# Redesigning a two-helix minibinder against Cyclin-Q

Target, Cyclin-Q: MEAPEGGGGGPAARGPEGQPAPEARVHFRVARFIMEAGVKLGMRSIPIATACTIYHKFFCETNLDAYDPYLIAMSSIYLAGKVEEQHLRTRDIINVSNRYFNPSGEPLELDSRFWELRDSIVQCELLMLRVLRFQVSFQHPHKYLLHYLVSLKNWLNRHSWQRTPVAVTAWALLRDSYHGGLCLRFQAQHIAVAVLSLALQVYGVEVPAEVEAEKPWWQVFSDDLTKPIIDNIVSDLIQIYTMDTEIP

Starting binder: MDIEEFEKLKKADRRKISKLVNEVLDEFEVDFDDDEDLYKVIDEMDGIADIFSRALSKFLREIIKKFDKKQ

Folding the sequences together gives this model.
């Protein structure tokens, strides 16, 4: 009932070979635009995360053939600013977006094209609210990850904690997860555990046996979390990095 | 992937990362009723990640690709 049949047999989110669907690469690039534009707009971390989530949620309900993803992205930024109480002017969003696409170009004039784009962003915002059924408040993993990092710091000896950048690695994984819309498929607490778990594995850091005397360490944070759930989230994280083709 | 690649970062950079992270986590532990204080801590952690993003991003791409292929 909640998943309309408008897109056919549901959006084919994954290709038959397990490779990312072509649409996922588009959404990766558009989410990167949202992040970079958000930074230039002076948006804080949570509003940017919300803008990405709104964008991904909209395209879960619709499809790329029906809507310009960059117009949706600009409207997602605008809406996220309202949701997260960081007001953004459409003029600023348009100017930052123009610089992103035309870095050597001249600033936009306040002409008919500008006013048409502003009107399109506002109309698109209204459309998005209807498509999303006004469900634009999201639980983000950031708070939970902070709590878990404090616990990990207290569990590990000082040498293990200081030698490895587990915290910033887990945080970077969390930020990158917004390229793929993980927050719509998994609970915030579970995502926070998964990015921490992957960071620990990357550095070969083990949680002390005393912490795991009665249950795996991740169940200290979330009773209903199982290894298969963690593995599914980690698999989705890894897939995000296979879509990143940029080389320094 | 291992500690050896992390240790290629300059020693001063690793110490700076650890110090900044500890300061943010200490601030967080002074815990707040106010959502604004939480959002400031989140922004600060993002800022630490941004300071080191070039090295960290390259490191993550290499490790994640090896991790996926060796599964």

Every structure and every outcome below was computed; nothing was measured in a laboratory.

## Phenylalanine in place of Leu38, arginine in place of Ile42

This variant put phenylalanine in place of Leu38 and arginine in place of Ile42, both on the binder's second helix. It brought a large predicted loss, so the starting design remained the best design so far. Leu38 had touched the target's Lys143, and Phe38 reached further, to His142, Lys143 and Leu146. Ile42 had sat against the target's Ile46, His142 and Trp171. Arg42 kept Ile46 and Trp171 but came close to the target's Arg44. Repulsion between those two positive charges probably contributed, though the mutations were not separated.

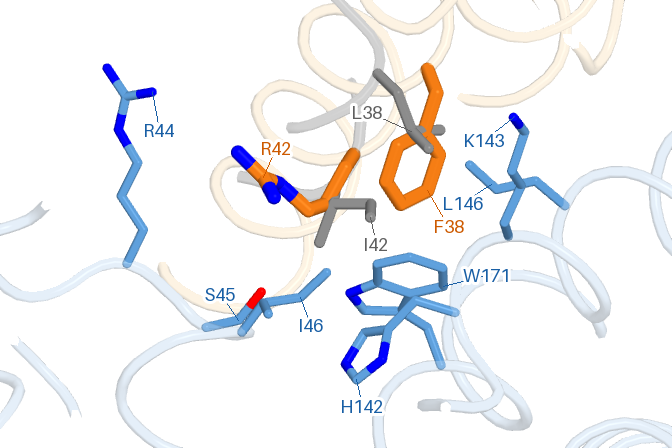
Close-up of phenylalanine in place of Leu38 and arginine in place of Ile42, with old side chains gray, new ones orange and target residues, including Arg44, Ile46, His142 and Trp171, blue. In every panel, a dashed line is a polar contact in that particular model; a bond that most other predictions lack is treated as absent in the text.

## Glycine in place of Glu29, serine in place of Asp31

Here glycine replaced Glu29, near the end of the first helix, and serine replaced Asp31 in the loop that follows. Predicted affinity fell far below that of the starting design, which was kept. Glu29 had rested on the target's Val150, while Asp31 had no steady partner. The variant's placement on the target was not predicted with confidence, so its new contacts cannot be read. Glycine makes helices more flexible, which may have played a part.

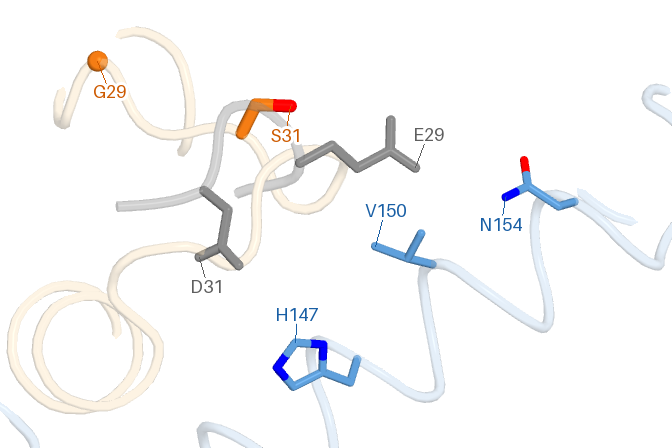
Close-up of glycine in place of Glu29 and serine in place of Asp31, the variant laid onto the earlier design's pose, with the target's His147, Val150 and Asn154.

## Leucine in place of Ile17, threonine in place of Glu36

With leucine in place of Ile17 on the first helix and threonine in place of Glu36 at the start of the second, predicted affinity was essentially unchanged. The starting design stayed in place. Leu17 met the target's Val168 more fully than Ile17 had. Thr36 gave up a salt bridge with the target's Arg44 and found no steady replacement. That salt bridge may be worth little here, or the better contact at position 17 may have offset its loss.

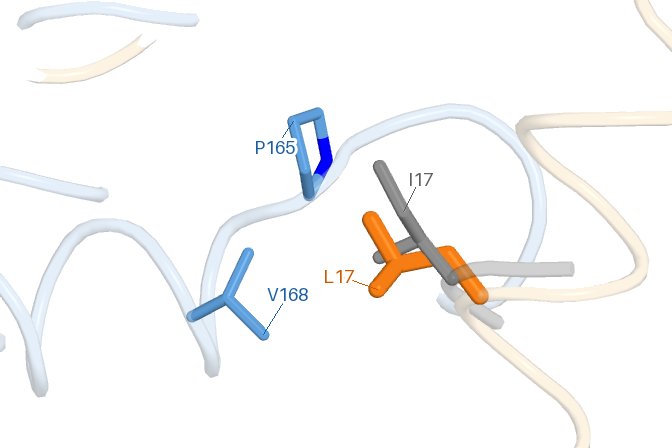
Close-up of leucine in place of Ile17, with the target's Pro165 and Val168.

## Glutamate in place of Val21, asparagine in place of Arg61, leucine in place of Ile64

One mutation lay on the first helix, glutamate in place of Val21. The other two, asparagine in place of Arg61 and leucine in place of Ile64, lay on the second. The variant ranked lower than the starting design and was not carried forward. Val21 had lightly touched the target's Trp161, Ala167 and Val168; Glu21 instead hydrogen-bonded to the backbone of Val168. Asn61 exchanged the target's Pro248 for Tyr241, and Leu64 kept Ile238 and Tyr241 while adding Leu198. Elsewhere, the binder's Asn22 lost its hydrogen bond to Trp161. A charged side chain among nonpolar target residues is a plausible cost at position 21, but the three mutations were tried only together.

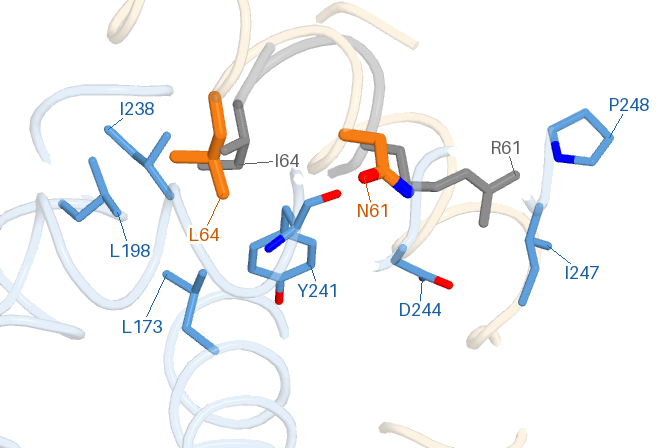
Close-up of asparagine in place of Arg61 and leucine in place of Ile64, with target residues including Leu198, Ile238, Tyr241 and Pro248.

## Leucine in place of Phe6, asparagine in place of Asp43, leucine in place of Ala49

Leucine replaced Phe6 on the first helix, while on the second, asparagine replaced Asp43 and leucine replaced Ala49. Predicted affinity decreased greatly, and the starting design was retained. Phe6 had lain against the target's Arg163 and Pro165; Leu6 held neither steadily. Asp43 had formed a salt bridge with the target's Arg44 and hydrogen bonds to Ser45, whereas Asn43 only grazed Arg44. Leu49 gained contact with Trp171. The whole binder also shifted, so no single mutation can be blamed, although losing the negative charge beside Arg44 probably hurt.

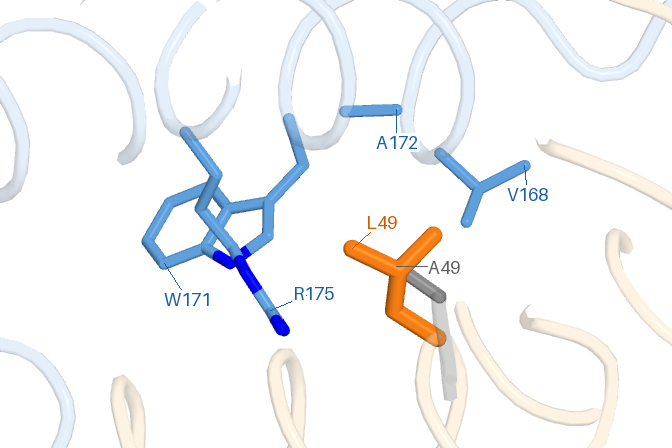
Close-up of leucine in place of Ala49, with the target's Val168, Trp171, Ala172 and Arg175.

## Leucine in place of Glu36, histidine in place of Leu56, valine in place of Phe59

All three mutations fell on the second helix: leucine in place of Glu36, histidine in place of Leu56 and valine in place of Phe59. The variant ranked level with the starting design, which stayed the reference. Leu36 lost the salt bridge with the target's Arg44. His56 traded nonpolar contact with Val168 and Ala172 for a hydrogen bond to the target's Asp176, and Val59 no longer reached Tyr203. The binder's Met45 gained Val168 and its Phe52 gained Pro165, which may have balanced the losses.

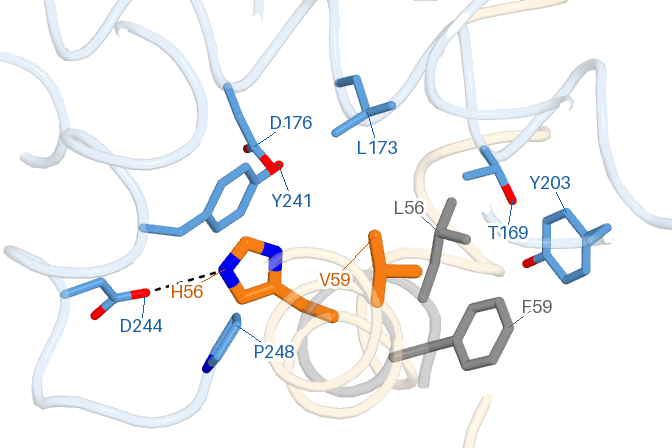
Close-up of histidine in place of Leu56 and valine in place of Phe59, the old binder laid onto the new pose, with target residues including Asp176 and Tyr203.

## Alanine in place of Ile3, phenylalanine in place of Tyr39, glutamate in place of Asp46

Alanine took the place of Ile3 on the first helix; phenylalanine replaced Tyr39 and glutamate replaced Asp46 on the second. No meaningful change in predicted affinity followed, and the starting design was kept. Ala3 lost contact with the target's Thr164. Phe39 stayed against Ile46, as Tyr39 had. Glu46 kept its hydrogen bond to Trp171 and its salt bridge with Arg175, losing only the bond to Ser45. The likeliest reading is that the new side chains at 39 and 46 were similar enough to do the old jobs.

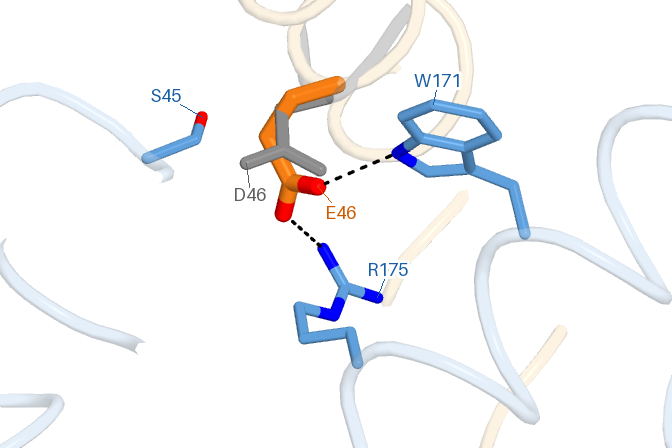
Close-up of glutamate in place of Asp46, with the target's Ser45, Trp171 and Arg175.

## Valine in place of Ile42, glutamine in place of Asp46, serine in place of Asp50

Three neighbors on the second helix changed: valine replaced Ile42, glutamine replaced Asp46 and serine replaced Asp50. The result was a predicted loss, and the starting design carried on. Val42 kept the target's His142 and Trp171 but lost Ile46. Gln46 touched only Ser45, without the former salt bridge to Arg175, and Ser50 gave up a second salt bridge to that same arginine. Removing both negative charges facing Arg175 may have cost more than removing one, though the smaller Val42 could also have contributed.

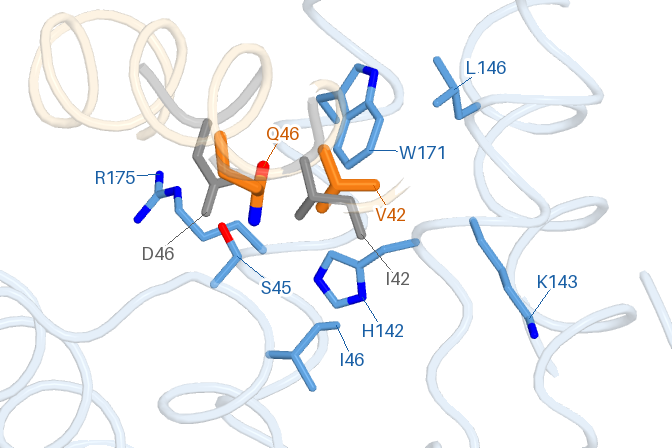
Close-up of valine in place of Ile42 and glutamine in place of Asp46, with target residues including Ser45, Ile46, Trp171 and Arg175.

## Proline in place of Glu29, alanine in place of Leu60

Proline replaced Glu29 on the first helix and alanine replaced Leu60 on the second. Predicted affinity was lower, and the starting design remained the best so far. Pro29 lost the target's Val150. Ala60 left Leu173 and rested on Tyr241. Several nearby binder residues found new partners, yet Phe59 lost Tyr203. Proline fits poorly within a helix and alanine fills less space than leucine; either could explain the drop.

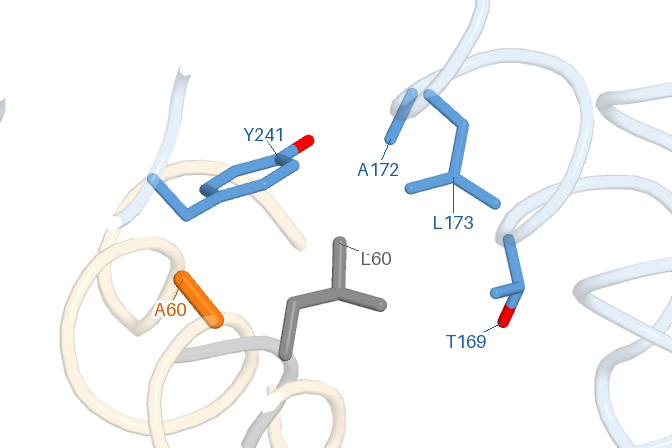
Close-up of alanine in place of Leu60, with the target's Thr169, Ala172, Leu173 and Tyr241.

## Alanine in place of Arg61, leucine in place of Ile63

This pair, alanine in place of Arg61 and leucine in place of Ile63, sat late in the second helix. It ranked about equal to the starting design, which was kept. Ala61 lost the target's Pro248 and only brushed Tyr241, while Leu63 stayed on Val202 just as Ile63 had. The binder's Met45 also gained Val168. Swapping one nonpolar side chain for another of the same size probably mattered little at 63.

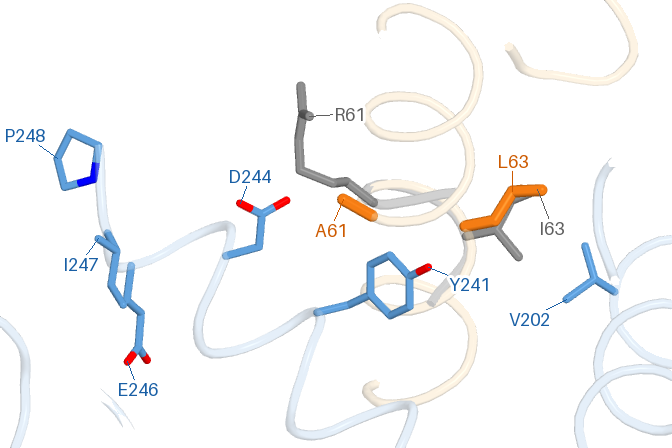
Close-up of alanine in place of Arg61 and leucine in place of Ile63, with target residues including Val202, Tyr241 and Pro248.

## Threonine in place of Phe28, valine in place of Glu29, tryptophan in place of Asp68

Threonine replaced Phe28 and valine replaced Glu29 on the first helix, with tryptophan in place of Asp68 near the end of the second. Predicted affinity barely moved, so the starting design was still the one to beat. Thr28 kept all three of Phe28's target partners, Leu146, His147 and Val150. Val29 left Val150, but its backbone hydrogen-bonded to His147. Trp68 lost Ile238 and made only slight contact with the target's Arg14. The retained contacts at 28 fit the unchanged ranking.

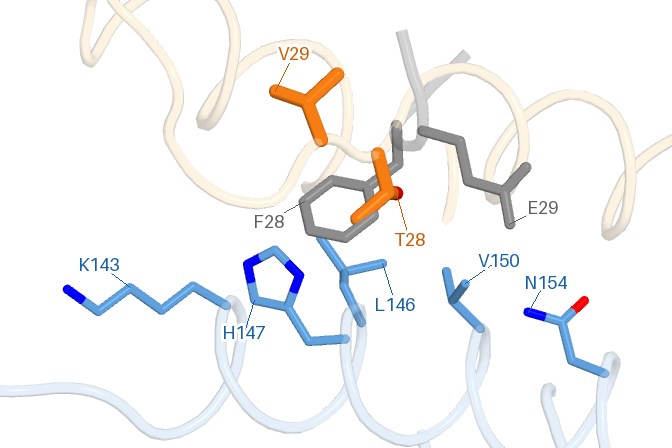
Close-up of threonine in place of Phe28 and valine in place of Glu29, with target residues including Leu146, His147 and Val150.

## Methionine in place of Lys10, alanine in place of Glu29

Both mutations, methionine in place of Lys10 and alanine in place of Glu29, lay on the first helix. This variant ranked higher than the starting design and became the best design so far, so both were carried forward. Lys10 had no steady partner, whereas Met10 settled against the target's Pro165. Ala29 gave up Val150. The binder's Ser18 also gained contact with Gln162. A nonpolar side chain beside proline is a likely source of the predicted gain, but alanine's preference for helices may have helped too.

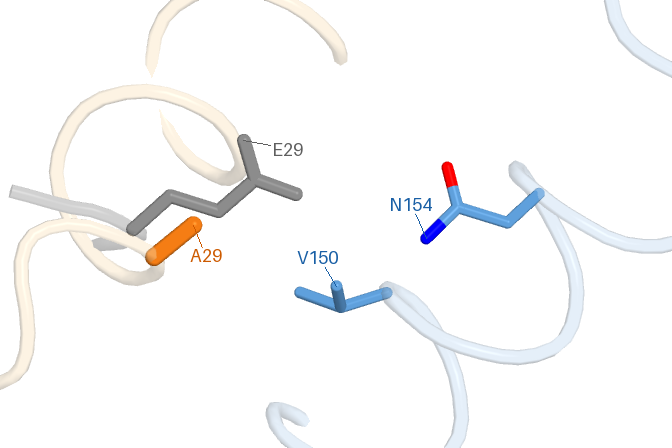
Close-up of alanine in place of Glu29, with the target's Val150 and Asn154.

## Glycine in place of Met1, glutamine in place of Asp46, aspartate in place of Ser57

Built on Met10 and Ala29, this variant placed glycine at Met1 in the leading loop, and glutamine at Asp46 and aspartate at Ser57 on the second helix. Predicted affinity increased again, making it the new best design so far, with all three mutations kept. Neither Met1 nor Gly1 had a steady partner. Gln46 kept the hydrogen bond to the target's Trp171 but lost Ser45 and the salt bridge with Arg175. Asp57 came near the target's Asp176, a pairing of like charges. The contacts do not explain this improvement.

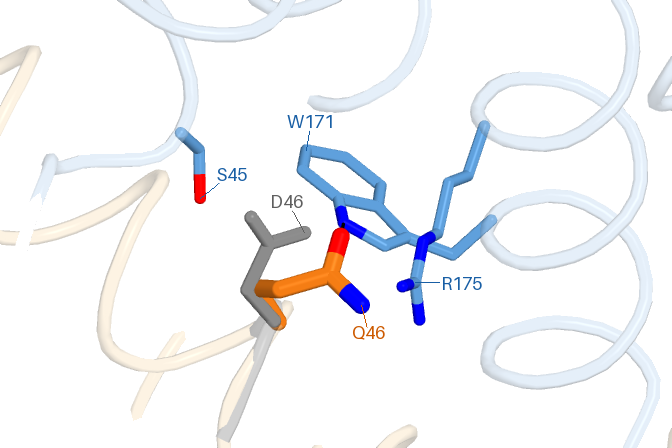
Close-up of glutamine in place of Asp46, with the target's Ser45, Trp171 and Arg175.

## Asparagine in place of Phe6, phenylalanine in place of Met45

Asparagine replaced Phe6 on the first helix and phenylalanine replaced Met45 on the second. A large predicted loss followed, and the previous best was kept. Phe6 had lain on the target's Pro165 and Tyr203; Asn6 held neither. Phe45 spread from Trp171 alone to Leu146, Leu149, Ala167, Val168 and Trp171. Since contact grew at 45 and vanished at 6, the loss of the aromatic ring is the likelier cause, though this variant alone could not settle it.

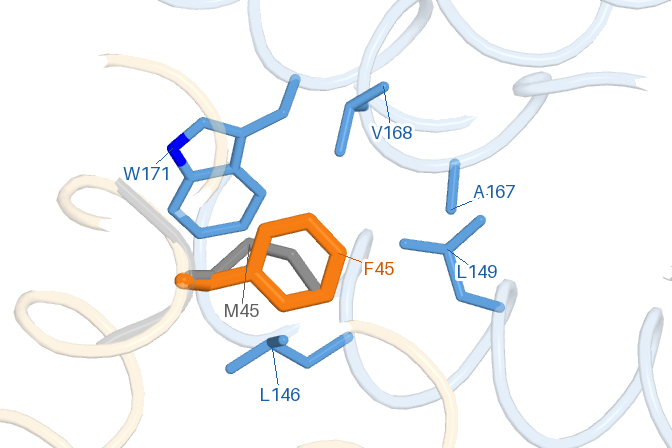
Close-up of phenylalanine in place of Met45, with the target's Leu146, Leu149, Ala167, Val168 and Trp171.

## Valine in place of Phe28, phenylalanine in place of Met45

Phenylalanine again replaced Met45, this time with valine in place of Phe28 on the first helix. Predicted affinity matched that of the best design so far, which was not displaced. Val28 kept Leu146, His147 and Val150, and Phe45 made the same broad set of contacts as before. Meanwhile the binder's Arg14 lost Arg163 and its Phe67 lost Leu198. Those losses may have offset the added contact at 45.

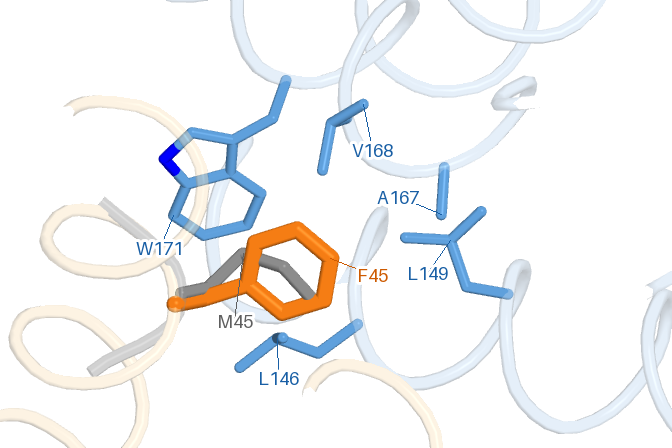
Close-up of phenylalanine in place of Met45, beside the target's Leu146, Leu149, Ala167, Val168 and Trp171.

## The best design overall

The best design overall carried five mutations: glycine at 1, methionine at 10, alanine at 29, glutamine at 46 and aspartate at 57. Its predicted affinity was much higher than the starting design's.

Final binder: GDIEEFEKLMKADRRKISKLVNEVLDEFAVDFDDDEDLYKVIDEMQGIADIFSRALDKFLREIIKKFDKKQ

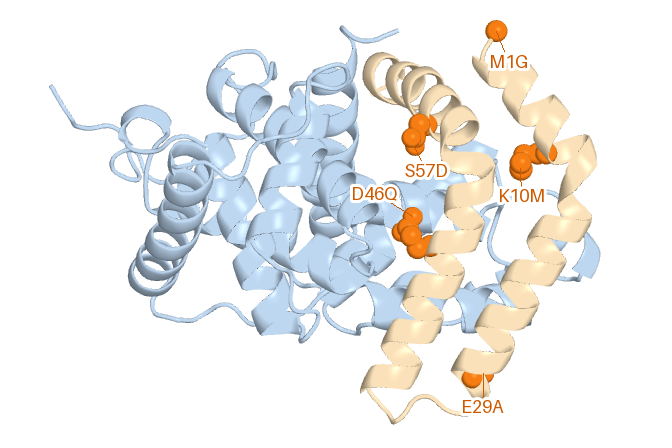
The whole final complex, with the target pale blue, the binder pale orange and the side chains that differ from the start shown as orange spheres.

## What this target wants from a binder

On the first helix, the predictions favor an aromatic side chain at position 6, against the target's Pro165. Both variants without Phe6 ranked far lower, though each carried other mutations. A nonpolar residue at 10 suits the same proline. Position 21 probably should stay nonpolar. At 29, alanine appeared in an improved design and valine in a neutral one, while variants with glycine or proline ranked lower; a residue that suits a helix seems the safer choice. Position 28 tolerated threonine and valine.

On the second helix, position 42 appears to need a nonpolar side chain facing Ile46, His142 and Trp171. Arginine there, close to the target's Arg44, is best avoided. An acid at 43 suits Arg44 and Ser45, although its replacement was tested only alongside others. The acid at 36 seems dispensable. At 46, glutamine was carried into the best design, but it also appeared in a weaker-ranked variant that lacked Asp50, so keeping an acid at 50 for Arg175 is prudent. Leucine at 60 is probably better than alanine, and 63 accepts isoleucine or leucine. Extra contact alone is a poor guide: phenylalanine at 45 touched much more of the target without any predicted gain.